A glutamine near the end of a helix was the landmark of this site on shikimate dehydrogenase from Bacteroidota. The binder, an antibody Fv, met that helix with its heavy chain (HC), while its light chain (LC) lay across neighbouring loops and strands. All structures and binding changes described here were predicted by computation, not observed in experiments.

Target sequence: MAAGSATVVQPVADGDQQGIIQALVLGTGGASKAVCFGLEQLGVPYVCVSRTPGPDRLTYEALTADLYQSHRLIVNTTPLGMSPKTETCPPLDYDRLGEGYLLFDLVYNPAMTRFLNEGAVRGALVKNGLEMLHLQAEAAWAIWQG

Starting design: VH: EVQLQESGPSLVKPSQTLSLTCSVTGDAILVDALSWIRKFPGNKLEYMGYINLLDFTNYHPSLKSRISITRDTSKNQHYLQLSSVTTEDTATYYCANTQRGYWGEGTLVTVSA VL: DIVLTQSPATLSVTPGDSVSLSCRASQSIGSNLHWYQQKSHESPRLLIKYAFLLRSGIPSRFSGSGSGTDFTLSINSVETEDFGMYFCQQIKRNHPTFGGGTKLEIK

The predicted pose of the binder on its target:
Amino acid sequence: MAAGSATVVQPVADGDQQGIIQALVLGTGGASKAVCFGLEQLGVPYVCVSRTPGPDRLTYEALTADLYQSHRLIVNTTPLGMSPKTETCPPLDYDRLGEGYLLFDLVYNPAMTRFLNEGAVRGALVKNGLEMLHLQAEAAWAIWQG
Amino acid sequence: EVQLQESGPSLVKPSQTLSLTCSVTGDAILVDALSWIRKFPGNKLEYMGYINLLDFTNYHPSLKSRISITRDTSKNQHYLQLSSVTTEDTATYYCANTQRGYWGEGTLVTVSA
Amino acid sequence: DIVLTQSPATLSVTPGDSVSLSCRASQSIGSNLHWYQQKSHESPRLLIKYAFLLRSGIPSRFSGSGSGTDFTLSINSVETEDFGMYFCQQIKRNHPTFGGGTKLEIK
Repeated sequence: MAAGSATVVQPVADGDQQGIIQALVLGTGGASKAVCFGLEQLGVPYVCVSRTPGPDRLTYEALTADLYQSHRLIVNTTPLGMSPKTETCPPLDYDRLGEGYLLFDLVYNPAMTRFLNEGAVRGALVKNGLEMLHLQAEAAWAIWQG
Repeated sequence: EVQLQESGPSLVKPSQTLSLTCSVTGDAILVDALSWIRKFPGNKLEYMGYINLLDFTNYHPSLKSRISITRDTSKNQHYLQLSSVTTEDTATYYCANTQRGYWGEGTLVTVSA
Repeated sequence: DIVLTQSPATLSVTPGDSVSLSCRASQSIGSNLHWYQQKSHESPRLLIKYAFLLRSGIPSRFSGSGSGTDFTLSINSVETEDFGMYFCQQIKRNHPTFGGGTKLEIK
């Protein structure tokens, strides 16, 4: 199992007003529904993002600066960036990403998608779908707590 | 689809421990993470805390010394304990998965001598 | 704690009127605000997520707006089933907090 971050599962000190960890889930298909189910079991609020408008989702253009700031976990469930179309990526405003962000890409071929690379060069932590396949729910939660 | 139902005593004396059970029926895996929320007389709502599928809890700071939220997955039950109650703890208590919009019917607990 | 102040406390209207309910946060929460409805003898019902995202199944006469500290829930042409309590909730910081509520009642 790939070691996640050195995330320590420790109680938060009394009285701290910590931000609630929230997620953007990119895509609305079957893979997206599986990710959303896992986030619900972890108690992580999320919003789905799609290129097309619809109920219970935002378009990429509707994402505001404050939504990026509050949703530091970003999960790509779309096929964008998958071989052979490796030049594609979700149309996020990547200049808003950086340290304190964690990007998961369910695409694992290539191992470093454009989505992940755009985040990594700005200081985000990145993981691909192969690493997610090796993680258990406890490890994923521990990463978010740390 | 899932149903949540709170149960427990409707009357508790001051200084005792209030103990409630939230029973989950149907697709119980949809509500592994549950919150407890109470509504006071006067219609004020208070988020009390939650427990997730990893048994991590987060409690309202004003309740932290008196509250315990636990669960038993083999019984599909979640539990709330609130110690050292006073009349100010009189409220309708709900268990809920607020992300999915599943709420129990609520149970009124009166704290009175 | 982030305090949410809802106004007015009570709003008396006739069915068919259009109304706006206010929620003000003690500090900026961006769009991290949900709106709930609670009718008599019912549990709360989520109407709007993230200030403006209407939940599937909620009538389009409901809408939300605002960001930062000032938020509005609007109901175009109130129907008889809309009377009840309305609560805002912030989810920016632990612990999530609720506003004091606005009672929407028949005039």

Numbering runs sequentially along each chain, not by an antibody scheme. Binder residues carry the prefix HC or LC; all others, including the landmark Q41, belong to the target. Each variant was built on the baseline, the best design up to that point.

Applied to the starting baseline, LC L53Y was predicted to disfavor binding strongly. The CDR-L2 leucine had rested against the target loop of D56, R57 and L58, whereas the tyrosine variant could not be placed reliably. The larger, rigid ring may not have fitted there.

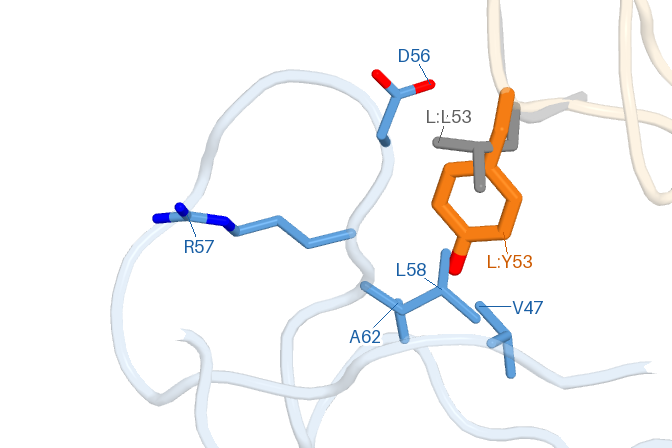
LC L53Y overlaid on the earlier pose near target D56, R57 and L58, with the old side chain gray, the new one orange and target residues blue. The close-ups each come from a single predicted structure, whose polar contacts are dashed; only those that persist from model to model count as bonds in the text.

With LC N32Q, the modelled binder was far looser than the baseline. The CDR-L1 asparagine had hydrogen-bonded to Q22 and S70, and the variant had no dependable binding geometry. Glutamine keeps the amide but adds a methylene, so these bonds probably depended on exact reach.

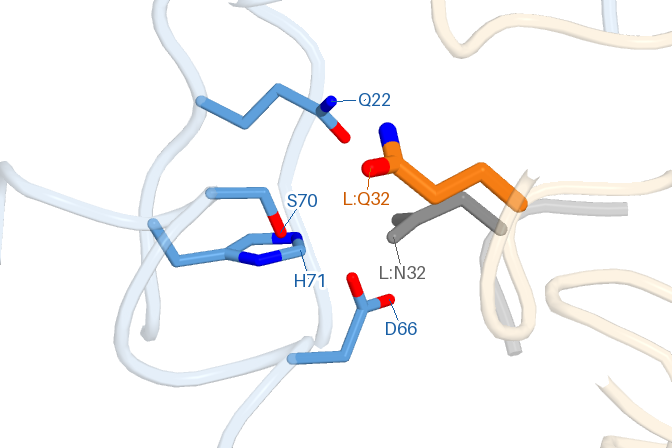
LC N32Q beside target Q22, D66, S70 and H71.

The predicted interface of LC F52Y was worse than the baseline's. Both rings lay against L58 from CDR-L2, so the contacts did not explain the decline. Possibly the added hydroxyl gave up water without finding a partner.

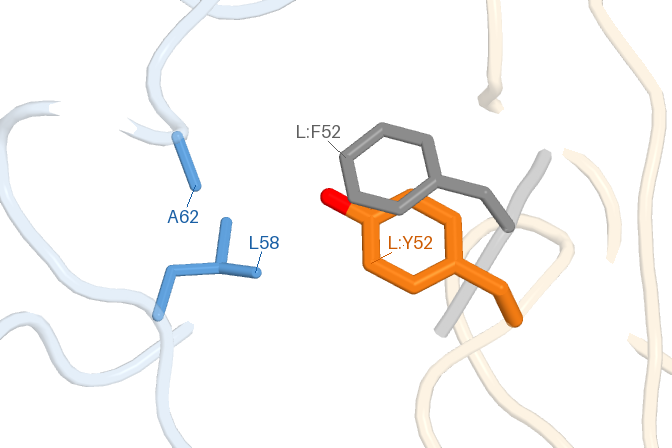
LC F52Y with target L58 and A62.

HC A33P + LC K92G rendered the binder much less potent in the prediction. The CDR-H1 alanine had touched Q41, and the CDR-L3 lysine had shared a main-chain hydrogen bond with I20; afterwards, no trustworthy pose emerged. Proline restricts a backbone and glycine loosens it, so either could have disturbed its loop, but their effects were not separated.

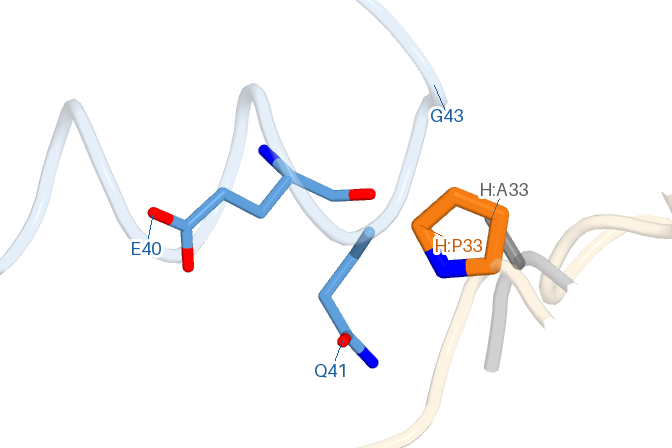
HC A33P near target E40, Q41 and G43.

HC D32G was a probable improvement in computed binding. The CDR-H1 aspartate had leaned against Q41, whereas glycine hydrogen-bonded to it through the backbone. Shedding the charged side chain may have let the loop settle closer to the helix. Although LC S31 lost its hydrogen bonds to D66, this variant became the baseline.

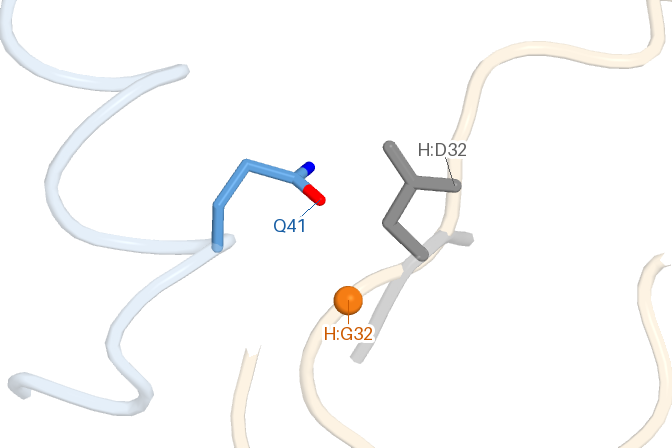
HC D32G beside target Q41.

Applied to that baseline, LC S31Y sharply disfavored predicted binding. The CDR-L1 serine had only grazed T64, D66 and L67; tyrosine pressed against T64 and D66 and made a backbone hydrogen bond to D66. Across the interface, the backbones of HC I29 and HC A33 gained bonds to Q41 and E40, respectively, while HC G32 lost its bond to Q41. The bulky ring may have pushed the Fv into a poorer fit despite the new contacts.

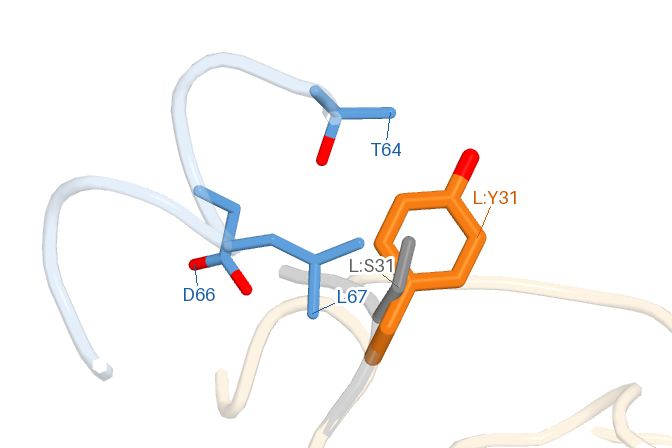
LC S31Y with target T64, D66 and L67.

The variant bearing HC N52T was computed to bind far more loosely than the baseline. The CDR-H2 asparagine had nestled against L42 and hydrogen-bonded to its backbone at the helix end. With threonine, the pose became uncertain, suggesting that a shorter, branched side chain could not reproduce that fit, even though it was polar.

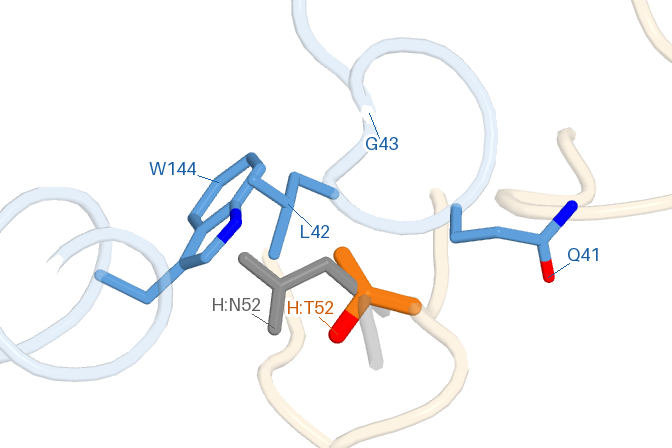
HC N52T among target Q41, L42, G43 and W144.

For LC H95L, the modelled interface was poorer than the baseline's. The CDR-L3 histidine had brushed D16, and leucine made no lasting contact with the target, although HC I29 gained a backbone bond to Q41. A polar residue may have suited this acidic neighbour better, but so faint a contact was a weak explanation.

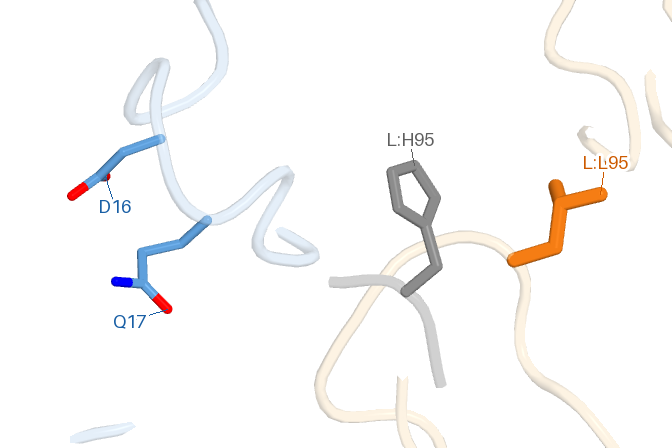
LC H95L near target D16 and Q17.

LC I91M left the binder with much lower predicted potency. The CDR-L3 isoleucine had hydrogen-bonded to Q22 through its backbone, and the methionine variant found no convincing pose. Since methionine offers the same backbone groups, the branched side chain had perhaps been holding the loop in position.

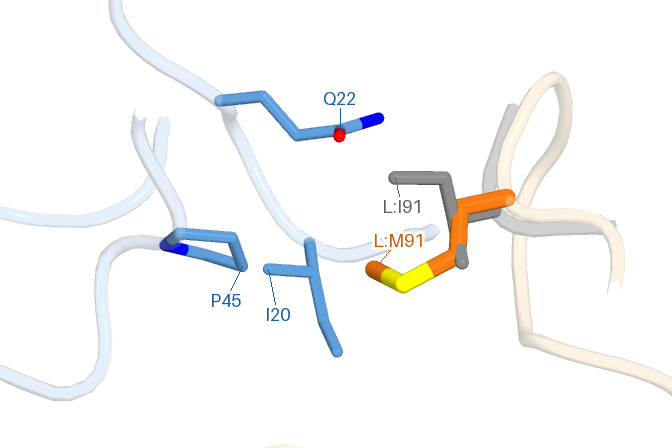
LC I91M with target I20, Q22 and P45.

For HC A33Y, the calculation indicated a likely gain in binding. Alanine had reached only Q41, while tyrosine also covered G43, whose lack of a side chain leaves backbone accessible to a flat ring. The pose shifted: HC Q99 exchanged its contacts with Y46 for a hydrogen bond to the G43 backbone, and LC P96 left I20. The benefit may have come from both the ring and the repositioning. This swap joined HC D32G in the baseline.

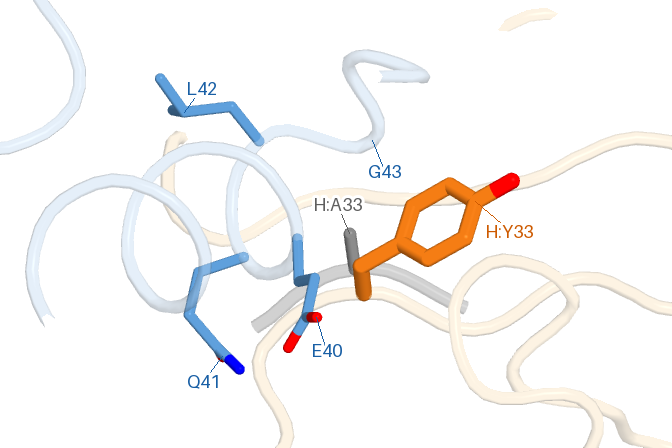
HC A33Y beside target E40, Q41, L42 and G43.

Introduced into this baseline, HC N52V disfavored modelled binding. Valine still touched L42 but could not make the asparagine's hydrogen bond to its backbone. HC L53 replaced HC L54 against L42, and LC R93 gained contact with Q18. As with threonine, a short, branched residue seemed a poor substitute for the amide.

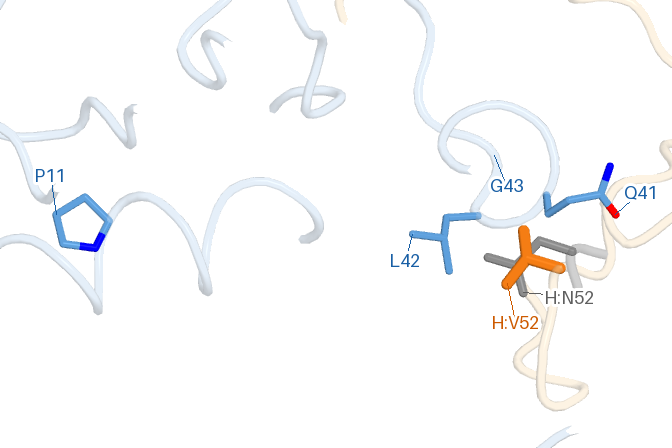
HC N52V near target P11, Q41, L42 and G43.

The pair HC N52R + HC N58I gave a looser predicted binder than the baseline. Arginine retained both the contact with L42 and the bond to its backbone, while HC position 58, also in CDR-H2, had no persistent target contact before or after. However, HC L30 lost a backbone bond to Q41, HC Y33 left Q41, and HC L54 left L42. The long arginine may have displaced its neighbours, although the isoleucine could also have contributed.

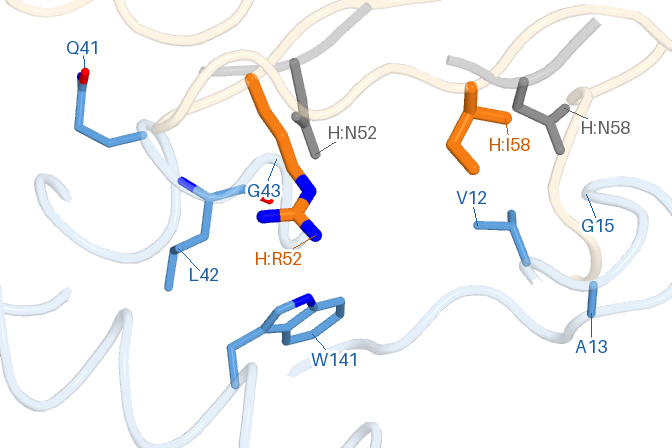
HC N52R + HC N58I with target residues including V12, Q41, L42, G43 and W141.

With HC L53I + HC G101D, the computed interface was better than the baseline's. In CDR-H2, isoleucine preserved the leucine's packing and main-chain hydrogen bond with Q41. In CDR-H3, neither glycine nor aspartate consistently reached the target, but nearby HC Q99 moved its hydrogen bond from the backbone of G43 to that of L39. A subtle change in loop shape was plausible, though neither swap could be credited alone. Both were carried into the baseline.

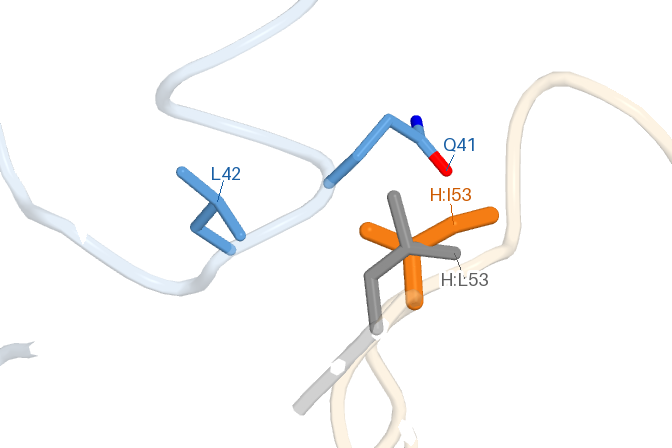
HC L53I beside target Q41 and L42.

HC I29R made the binder about as potent as the baseline in the model. The CDR-H1 isoleucine had skimmed F37, Q41 and I143, and arginine skimmed only F37 and Q41. The position was probably too peripheral for the added charge to matter, and isoleucine stayed.

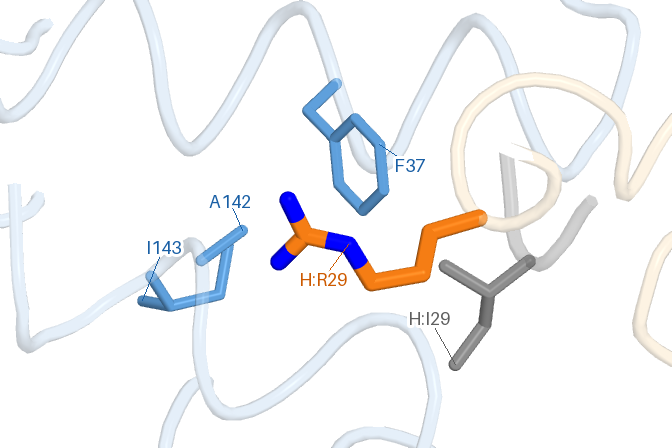
HC I29R near target F37, A142 and I143.

HC Q99M was a probable wash for predicted binding. The CDR-H3 glutamine had hydrogen-bonded to the backbones of L39 and V44 while touching E40 and G43. Methionine gave up those bonds but extended the packing to V44 and P45, apparently an even trade. The baseline kept its glutamine.

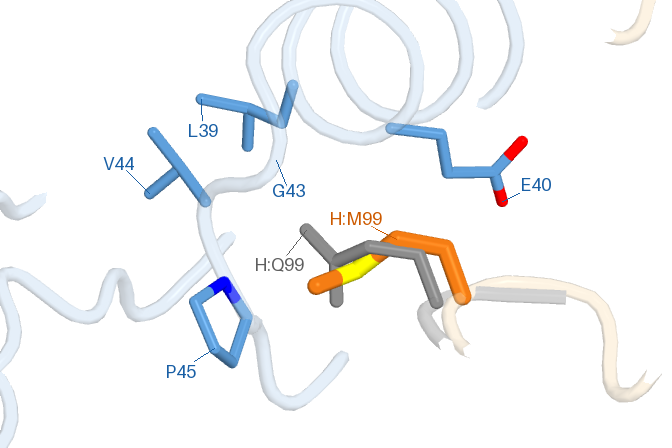
HC Q99M among target L39, E40, G43, V44 and P45.

The best design overall was therefore HC D32G + HC A33Y + HC L53I + HC G101D, with an unchanged LC. It was predicted to bind far better than the start, and its interface was modelled with confidence.

Final design: VH: EVQLQESGPSLVKPSQTLSLTCSVTGDAILVGYLSWIRKFPGNKLEYMGYINILDFTNYHPSLKSRISITRDTSKNQHYLQLSSVTTEDTATYYCANTQRDYWGEGTLVTVSA VL: DIVLTQSPATLSVTPGDSVSLSCRASQSIGSNLHWYQQKSHESPRLLIKYAFLLRSGIPSRFSGSGSGTDFTLSINSVETEDFGMYFCQQIKRNHPTFGGGTKLEIK

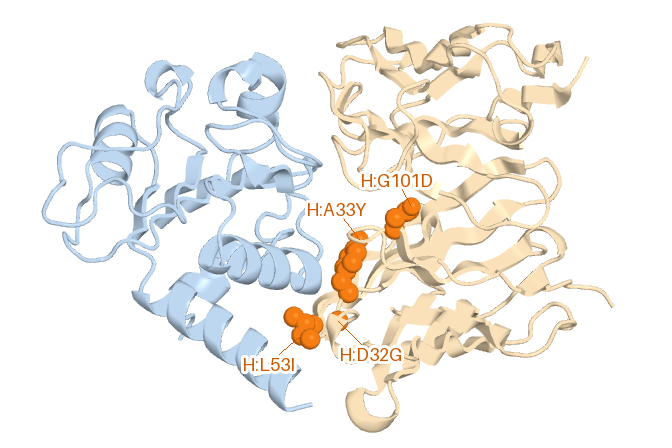
The whole final complex, with the target pale blue, the binder pale orange and side chains differing from the start as orange spheres.

Taken together, the predictions favored a close fit around the helix end and adjoining loop, from L39 to V44. This meant glycine at HC 32 for a backbone bond to Q41, an aromatic ring at HC 33 over Q41 and G43, and asparagine at HC 52 for the L42 backbone. Isoleucine at HC 53 was favored alongside aspartate at HC 101, while HC 99 accepted either hydrogen bonding or nonpolar packing. HC R100 formed a salt bridge with E40, and HC L30, HC L54 and HC F56 covered F37, L42 and V12, respectively, though none of these was varied.

On the LC, the predictions favored the existing chemistry: a short amide at LC 32 for Q22 and S70, phenylalanine at LC 52 against L58, leucine at LC 53, isoleucine at LC 91 and histidine at LC 95. The untested LC Y50 bonded to Q22 and H71, and the CDR-L3 backbone engaged Q18, I20 and Q22. The swaps to avoid, by these calculations, were tyrosine at LC 31, 52 or 53, a longer side chain at LC 32 or 91, and a short, branched one at HC 52.